The target was a winged helix DNA-binding protein from a Chloroflexota bacterium.

Target sequence: MPPTAFWNWVMIRHIQNAMWKVTDRVAGQWGLSASQYITLFMICSARQPVKQADLVPWLFQEQNTVSGLVTRMEDKGLIRRERSRADRRQVIIQPTEIGRELAQQAYESIRDISVDFLSSISSEEHAQLKEILSKLRAKALRYLDIAPEAIDALVWKDRE

Starting nanobody, numbered sequentially along the chain: QVQLQESGGGLVQPGGSLRLSCAASGDNFEDYVLGWYRQAPGHQRELVAVKFTTGSAVYTESVKGRFTISRDNARKMVYLQMNSLKPEDTAVYYCNALRIVYAGGGSRELTYWGQGTQVTVSS

Computed backbone of the complex, before any changes:
């Protein structure tokens, strides 16, 4: 493995850890953990109902972890759960009115920091990075047997 | 640790007003996001109002313009002024305090609840 390849591997982990911590601190001003913010943001941004099971691949978490997260968010009044009319074994997640408003306010704060962070590299560098990261993500998803459609349809199309 | 004690509930006629109070004990009251929730019989508990550490507040749509949440950090109090009360406001109202703390590579939620105070709006 080239020395640069190992460096890039380490840097991906460092950047994720650092920016996760930043996200936690900003979202905490609104009473949200980073996990709660990202989940609430996705639920509010989805064009179709979010099933609780959909969060498992999206968050890269186990089913019991997702269930605990959703329960805490429901207890806080940010979301509500209901059974799917199409399949009553499936749980549908909807944001509350306060949940939507809170998601919008937290998003504006996190967007400002994200825009500043991402301004560190040029448009050309962003295009190259998108291609590189797409290859790595595809391989990582294959290790986990996650179809990209399980993730991409929920999050990326409405926020590009 | 935070302990919360609500007061000010009661029976009131439609169109009337009540002011709920929540006394807090414990450290770092000013760092908590403060909220009022309510639960009617046979219904899930719902978030009514939240007062953030920034001083801003958000409300569920059904109470906007009628309810006001406020906080007094010096006295460790949070209030809910409820005006133009309607029968659908009948519920047990709970005070909540929440703080996100950071440890290691993650965060942990501290949350505390009062015992609840009954509000009944009936003619």
């Amino acid at each position: 493995m080239p020395p640069t390849a190992f460096w890039n591997w380490v840097m991906i982990r460092h950047i994720q850890n650092a920016m996760w911590k930043v996200t936690d601190r900003v979202a905490g001003q609104w009473g949200l953990s980073a996990s709660q913010y990202i989940t609430l943001f996705m639920i509010c941004s989805a064009r179709q109902p979010v099933k609780q099971a959909d969060l498992v691949p999206w968050l890269f978490q186990e089913q019991n972890t997702v269930s605990g997260l959703v329960t805490r968010m429901e207890d806080k009044g940010l979301i509500r759960r209901e059974r799917s009319r199409a399949d009553r074994r499936q749980v549908i997640i909807q944001p509350t009115e306060i949940g939507r408003e809170l998601a919008q306010q937290a998003y504006e704060s996190i967007r400002d920091i994200s825009v500043d962070f991402l301004s560190s590299i040029s448009s050309e560098e962003h295009a190259q990075l998108k291609e590189i990261l797409s290859k790595l993500r595809a391989k990582a998803l294959r290790y986990l047997d996650i179809a990209p459609e399980a993730i991409d349809a929920l999050v990326w199309k409405d926020r590009e | 640790q935070v302990q919360l004690q609500e007061s000010g509930g009661g029976l009131v006629q439609p169109g009337g007003s009540l002011r709920l109070s929540c006394a807090a004990s414990g450290d770092n009251f000013e760092d908590y996001v403060l909220g009022w929730y309510r639960q009617a019989p046979g219904h899930q508990r719902e978030l009514v109002a939240v007062k953030f550490t920034t001083g801003s507040a958000v409300y569920t749509e059904s109470v906007k313009g009628r309810f006001t949440i406020s906080r007094d950090n010096a006295r460790k109090m949070v209030y809910l002024q409820m005006n133009s009360l309607k029968p659908e406001d009948t519920a047990v109202y709970y005070c909540n305090a929440l703080r996100i703390v950071y440890a290691g590579g993650g965060s942990r939620e501290l949350t505390y609840w009062g015992q609840g105070t009954q509000v009944t709006v009936s003619s």

All structures and effects described here were computed, and none was confirmed by experiment.

In step 1, I100->V in CDR3 reduced predicted binding. The isoleucine had rested against target G28, G31 and L32, where a helix runs into a loop, and with valine the complex could not be modelled reliably. The shorter side chain may have lacked the reach for this surface. The starting design remained the running best.

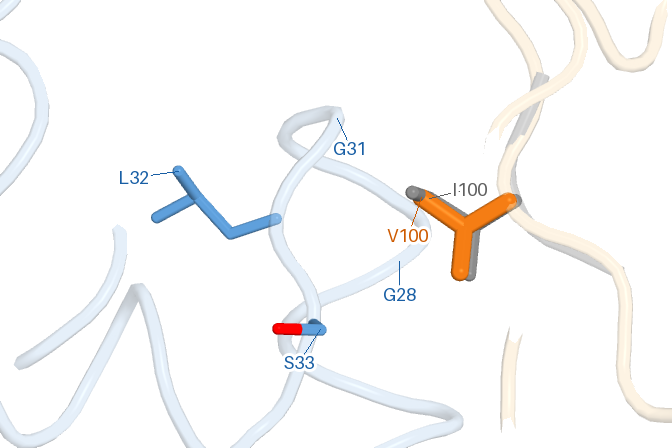
I100->V is shown with the old side chain in gray, the new one in orange and target G28, G31, L32 and S33 in blue. These views use one predicted model apiece and draw its polar contacts as dashes; the description keeps to bonds found in a majority of the models.

Step 2, V58->I in CDR2, left predicted binding essentially unchanged. Valine touched target I98, and isoleucine extended the contact to E101 and L102 of the same helix. The extra carbon fitted but brought no clear benefit, and it was not kept.

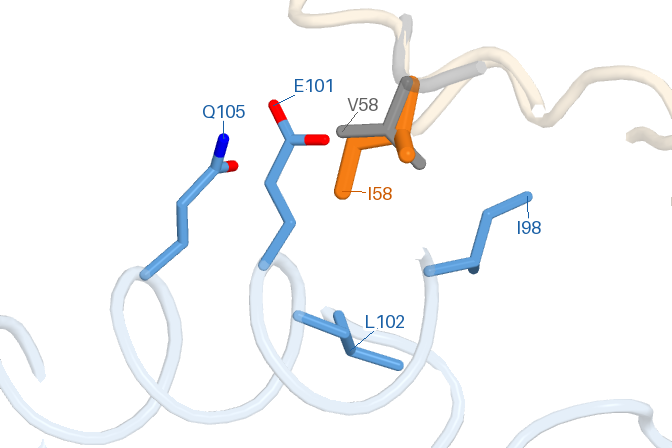
V58->I is shown beside target I98, E101, L102 and Q105.

In step 3, S107->E in CDR3 greatly reduced predicted binding. The serine had formed a hydrogen bond with target D24, whereas the variant had no dependable placement. Glutamate is longer and normally cannot donate that bond, either of which may have mattered. Serine was retained.

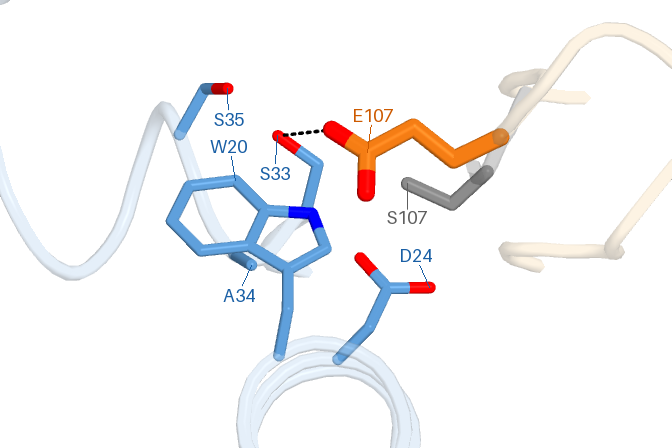
S107->E is shown near target W20, D24, S33, A34 and S35.

S107->Y, in step 4, was expected to hurt binding severely. No reliable complex emerged, and the change was discarded. Tyrosine keeps a hydroxyl but carries it at the end of a large ring, probably too far out to replace the serine's bond to target D24.

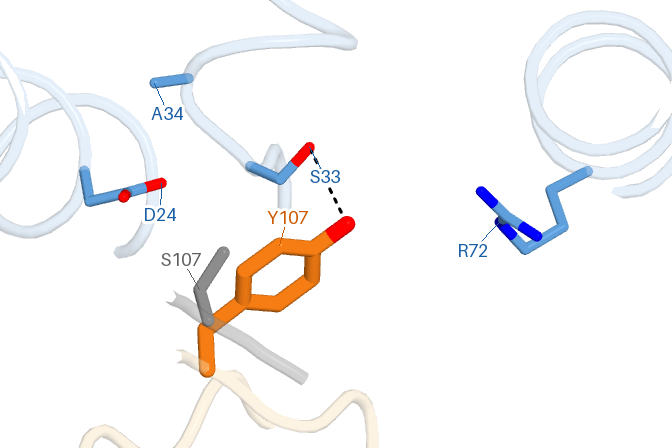
S107->Y is shown with target D24, S33, A34 and R72.

Step 5 combined G106->K + E109->L in CDR3, and predicted binding was greatly reduced. G106 had only grazed target D24, but E109 had made a hydrogen bond to target Q36 and a salt bridge with target K76. Leucine can form neither, which was a plausible cause. However, the variant's placement was uncertain and the new lysine could also have contributed. Neither change was kept.

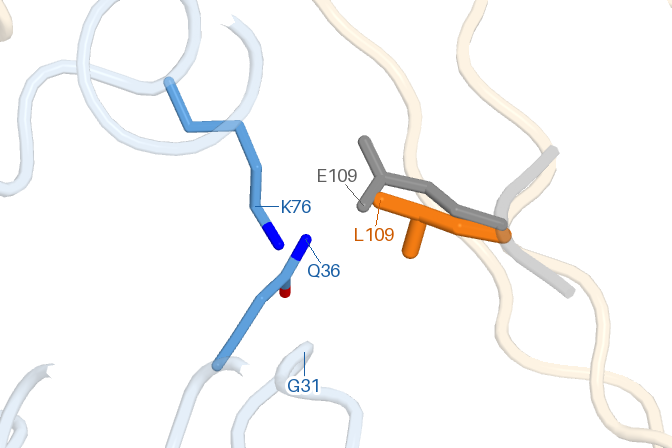
E109->L is overlaid on the earlier design's pose, with target G31, Q36 and K76.

With S107->V in step 6, predicted binding was sharply reduced. Valine is branched and has no hydroxyl to offer target D24, and the variant could not be positioned with confidence. This suggested a preference for a short polar side chain here, and the starting design was still the running best.

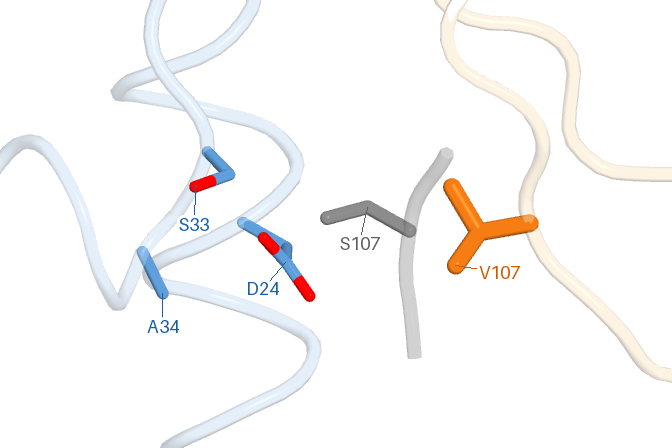
S107->V is overlaid on the earlier design's pose, with target D24, S33 and A34.

In step 7, G105->N in CDR3 made no appreciable difference to predicted binding. Neither residue touched the target consistently, as would be expected for a loop position outside the interface. Glycine stayed.

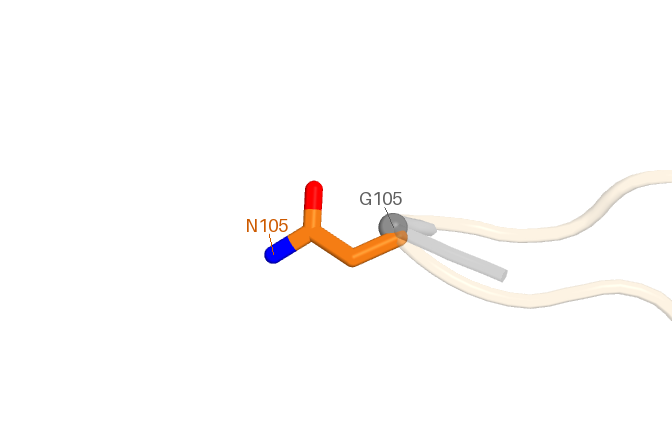
G105->N is shown with no target residue close enough to draw.

Step 8, I100->Q in CDR3, improved predicted binding. Isoleucine had lain against target G28, G31 and L32, while glutamine lay against G28, L32 and S33. Together with the valine result, this suggested that reach mattered, and that a polar tip suited a loop whose glycine leaves the backbone accessible. The variant became the running best.

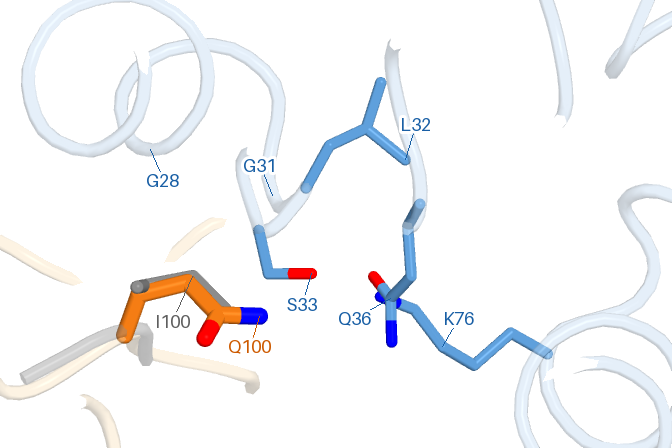
I100->Q is shown among target G28, G31, L32, S33, Q36 and K76.

After V58->R in step 9, predicted binding was about the same. In the running best, this CDR2 valine touched target I98 and E101. Arginine formed a salt bridge with E101 but gave up I98, as did binder T60. The gain in charge pairing may have been offset by the lost packing, and the change was not adopted.

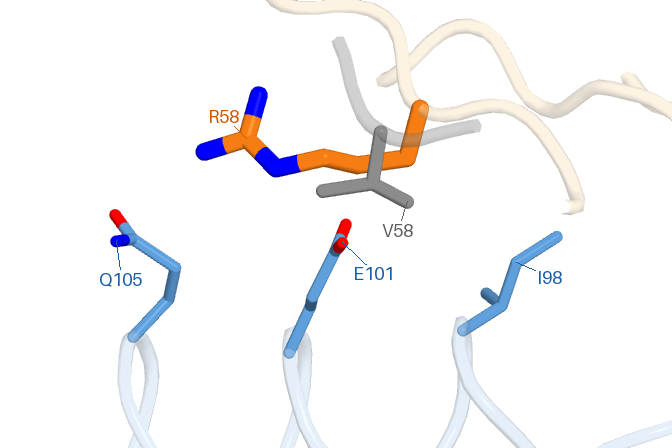
V58->R is shown beside target I98, E101 and Q105.

In step 10, V58->F was expected to hurt binding badly. The valine's contacts with target I98 and E101 gave way to an uncertain complex. Because isoleucine and arginine had both been tolerated, the rigid, broad ring was a likelier problem than size alone. Valine was retained.

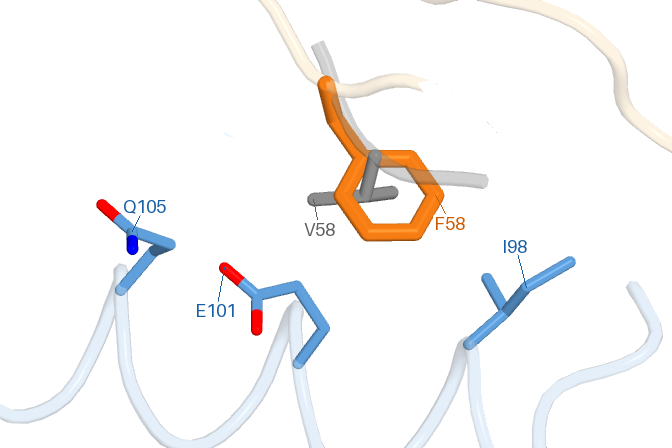
V58->F is shown with target I98, E101 and Q105.

Y102->W in CDR3, step 11, reduced predicted binding. Tyrosine had rested on target D24 and R25 and hydrogen-bonded to the D24 backbone. Tryptophan instead lay against target W20, K21 and D24 without that bond. The larger ring apparently did not make up for the lost polar contact, and it was dropped.

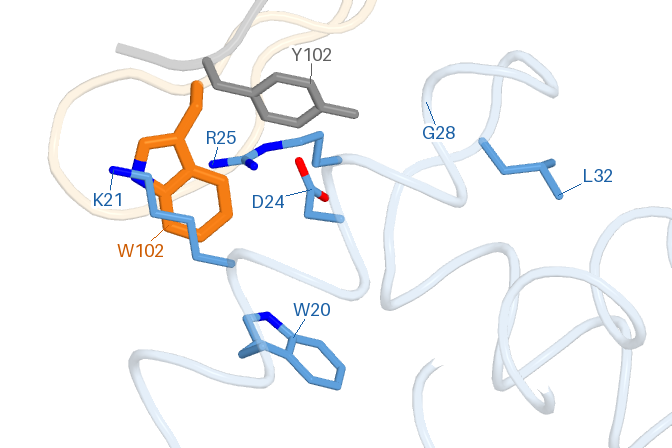
Y102->W is shown near target W20, K21, D24 and R25.

In step 12, Y59->N in CDR2 was expected to hurt binding. Tyrosine had only brushed target I98 and E101, and asparagine brushed I98 alone. Such marginal contacts did not explain the result, and the running best kept its tyrosine.

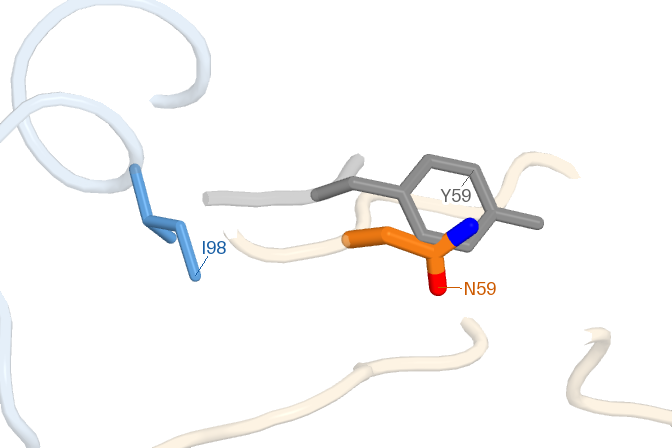
Y59->N is shown beside target I98.

Step 13 introduced T53->Y + S107->A, which greatly reduced predicted binding. T53 in CDR2 had been in faint contact with target Q29, and S107 in CDR3 by then only skimmed target S33. The variant yielded no trustworthy complex, so added bulk at one site could not be distinguished from a missing hydroxyl at the other. Both changes were discarded.

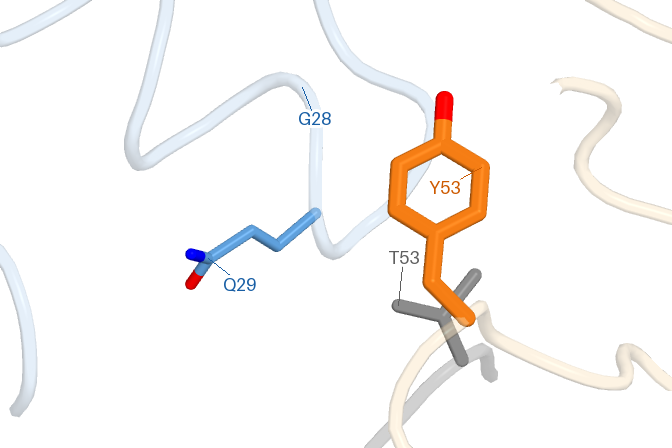
T53->Y is shown with target G28 and Q29.

In step 14, the CDR3 pair L98->N + Y102->H improved predicted binding. Binder L98 had pressed against target G31 and K76, which asparagine scarcely reached. Histidine preserved the tyrosine's packing with target D24 and R25, but hydrogen-bonded to the D24 side chain rather than its backbone. Elsewhere, framework R45 gained a hydrogen bond to the backbone of target D75, and framework E61 lost its packing against target E97. A compact donor ring may suit the acidic D24, although neither change was tested alone. Both joined Q100 in the running best.

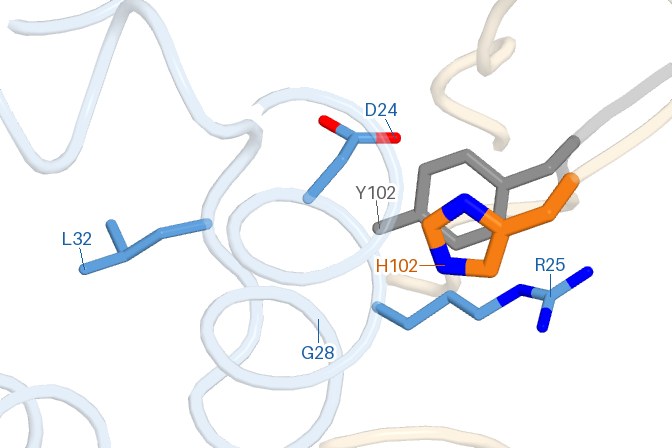
Y102->H is shown near target D24, R25, G28 and L32.

With H102->K in step 15, predicted binding was greatly reduced. Histidine had bonded to target D24 and rested on D24 and R25, whereas the lysine variant could not be placed reliably. A charge complementary to D24 was therefore not sufficient. The site may need a ring of modest size, or nearby target K21 and R25 may repel lysine. Histidine stayed.

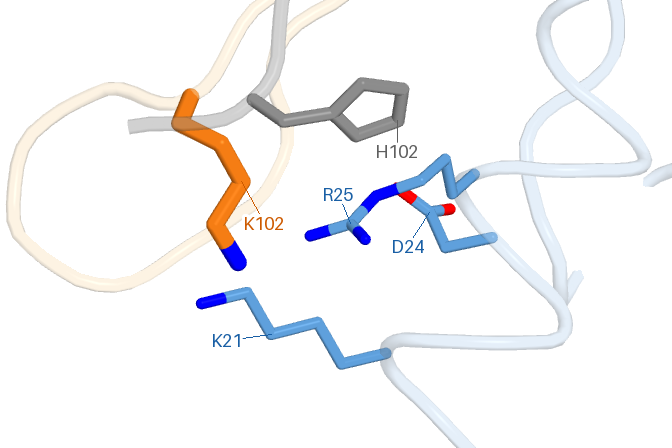
H102->K is shown with target K21, D24 and R25.

Step 16, F52->N in CDR2, greatly improved predicted binding. Phenylalanine had contacted target W30 and L102, and asparagine kept only W30. However, binder V33 now reached W30 and binder V50 reached both W30 and L102, while binder T60 lost contact with target I98. The bulky ring may have been holding the neighboring valines away from this hydrophobic patch. The change was carried into the running best.

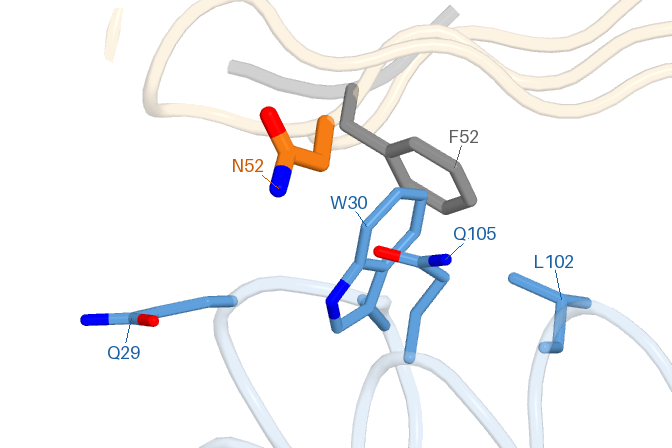
F52->N is shown beside target Q29, W30, L102 and Q105.

In step 17, N52->F + S56->L in CDR2 was expected to hurt binding substantially. Phenylalanine regained target L102, leucine added target Q105 to the serine's contact with W30, and binder T60 returned to target I98. Binder V33 and V50, however, lost the contacts they had just acquired. This mirrored step 16 and pointed to the phenylalanine, although a contribution from leucine could not be excluded. The pair was not kept.

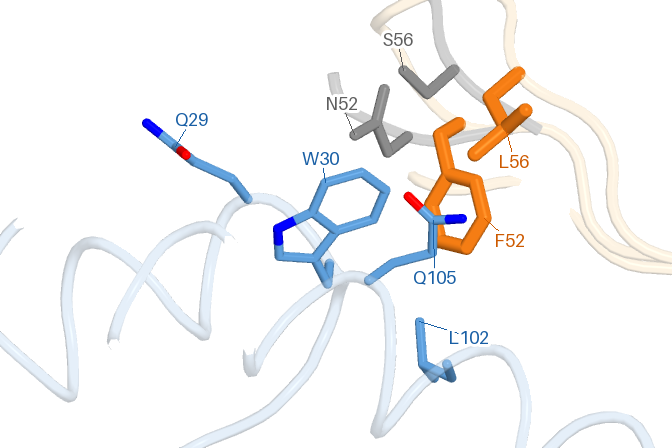
N52->F + S56->L is shown with target Q29, W30, L102 and Q105.

Step 18, Y59->R + S107->D, left predicted binding roughly unchanged. In CDR2, arginine grazed target I98 much as tyrosine had. In CDR3, aspartate put a negative charge close to target D24, which the serine now hardly touched. Position 107 may have mattered less once H102 engaged D24, or a short polar residue may simply have fitted. Compensation by the arginine was also possible. Neither change was adopted.

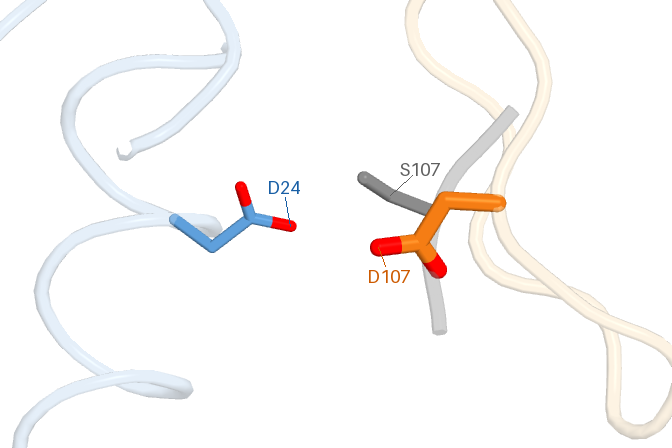
S107->D is shown beside target D24.

The best design overall was that of step 16, carrying F52->N + L98->N + I100->Q + Y102->H. Its interface was modelled with confidence, and its predicted binding was greatly improved over the start.

Final sequence: QVQLQESGGGLVQPGGSLRLSCAASGDNFEDYVLGWYRQAPGHQRELVAVKNTTGSAVYTESVKGRFTISRDNARKMVYLQMNSLKPEDTAVYYCNANRQVHAGGGSRELTYWGQGTQVTVSS

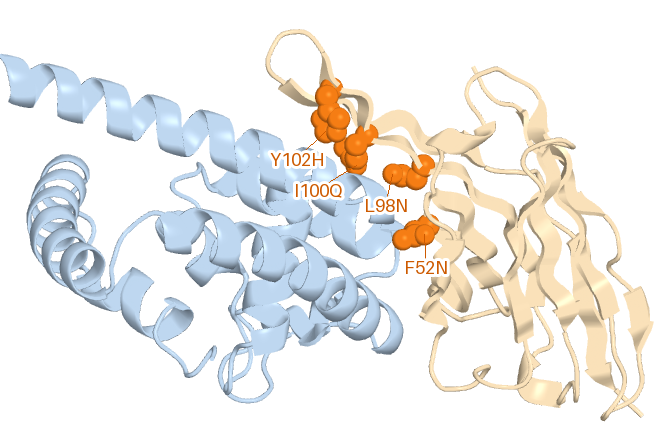
The final complex is shown with the target in pale blue, the binder in pale orange and the side chains that differ from the start as orange spheres.

Overall, the predictions favored a binder that covered the hydrophobic patch of target W30, I98 and L102 with modest side chains. Binder V33, L47, V50, N52, S56 and V58 shared this surface, and the largest gain came from replacing the ring at position 52 with asparagine. Along the polar part of the site, they favored a long amide at binder position 100, which in the final complex bonded to the backbone of target G31. They also favored histidine at 102, facing target D24, when paired with asparagine at 98.

Charge pairs and backbone hydrogen bonds completed the modelled interface, although most were not probed individually. Binder E109 paired with target R72 and K76 and bonded to Q36, and binder K64 paired with target E101. Binder Y37, R45 and T53 bonded to the backbone of target K76, D75 and Q29, respectively.

The predictions disfavored phenylalanine at binder positions 52 and 58, valine at 100, and tryptophan or lysine at 102. Long, bulky or hydrophobic residues at 107 fared poorly in the starting design, as did the paired change that removed the acid at 109, and asparagine at 59 was later disfavored too. Added contacts at one residue did not by themselves improve predicted binding, and leaving room for its neighbors appeared to count for more.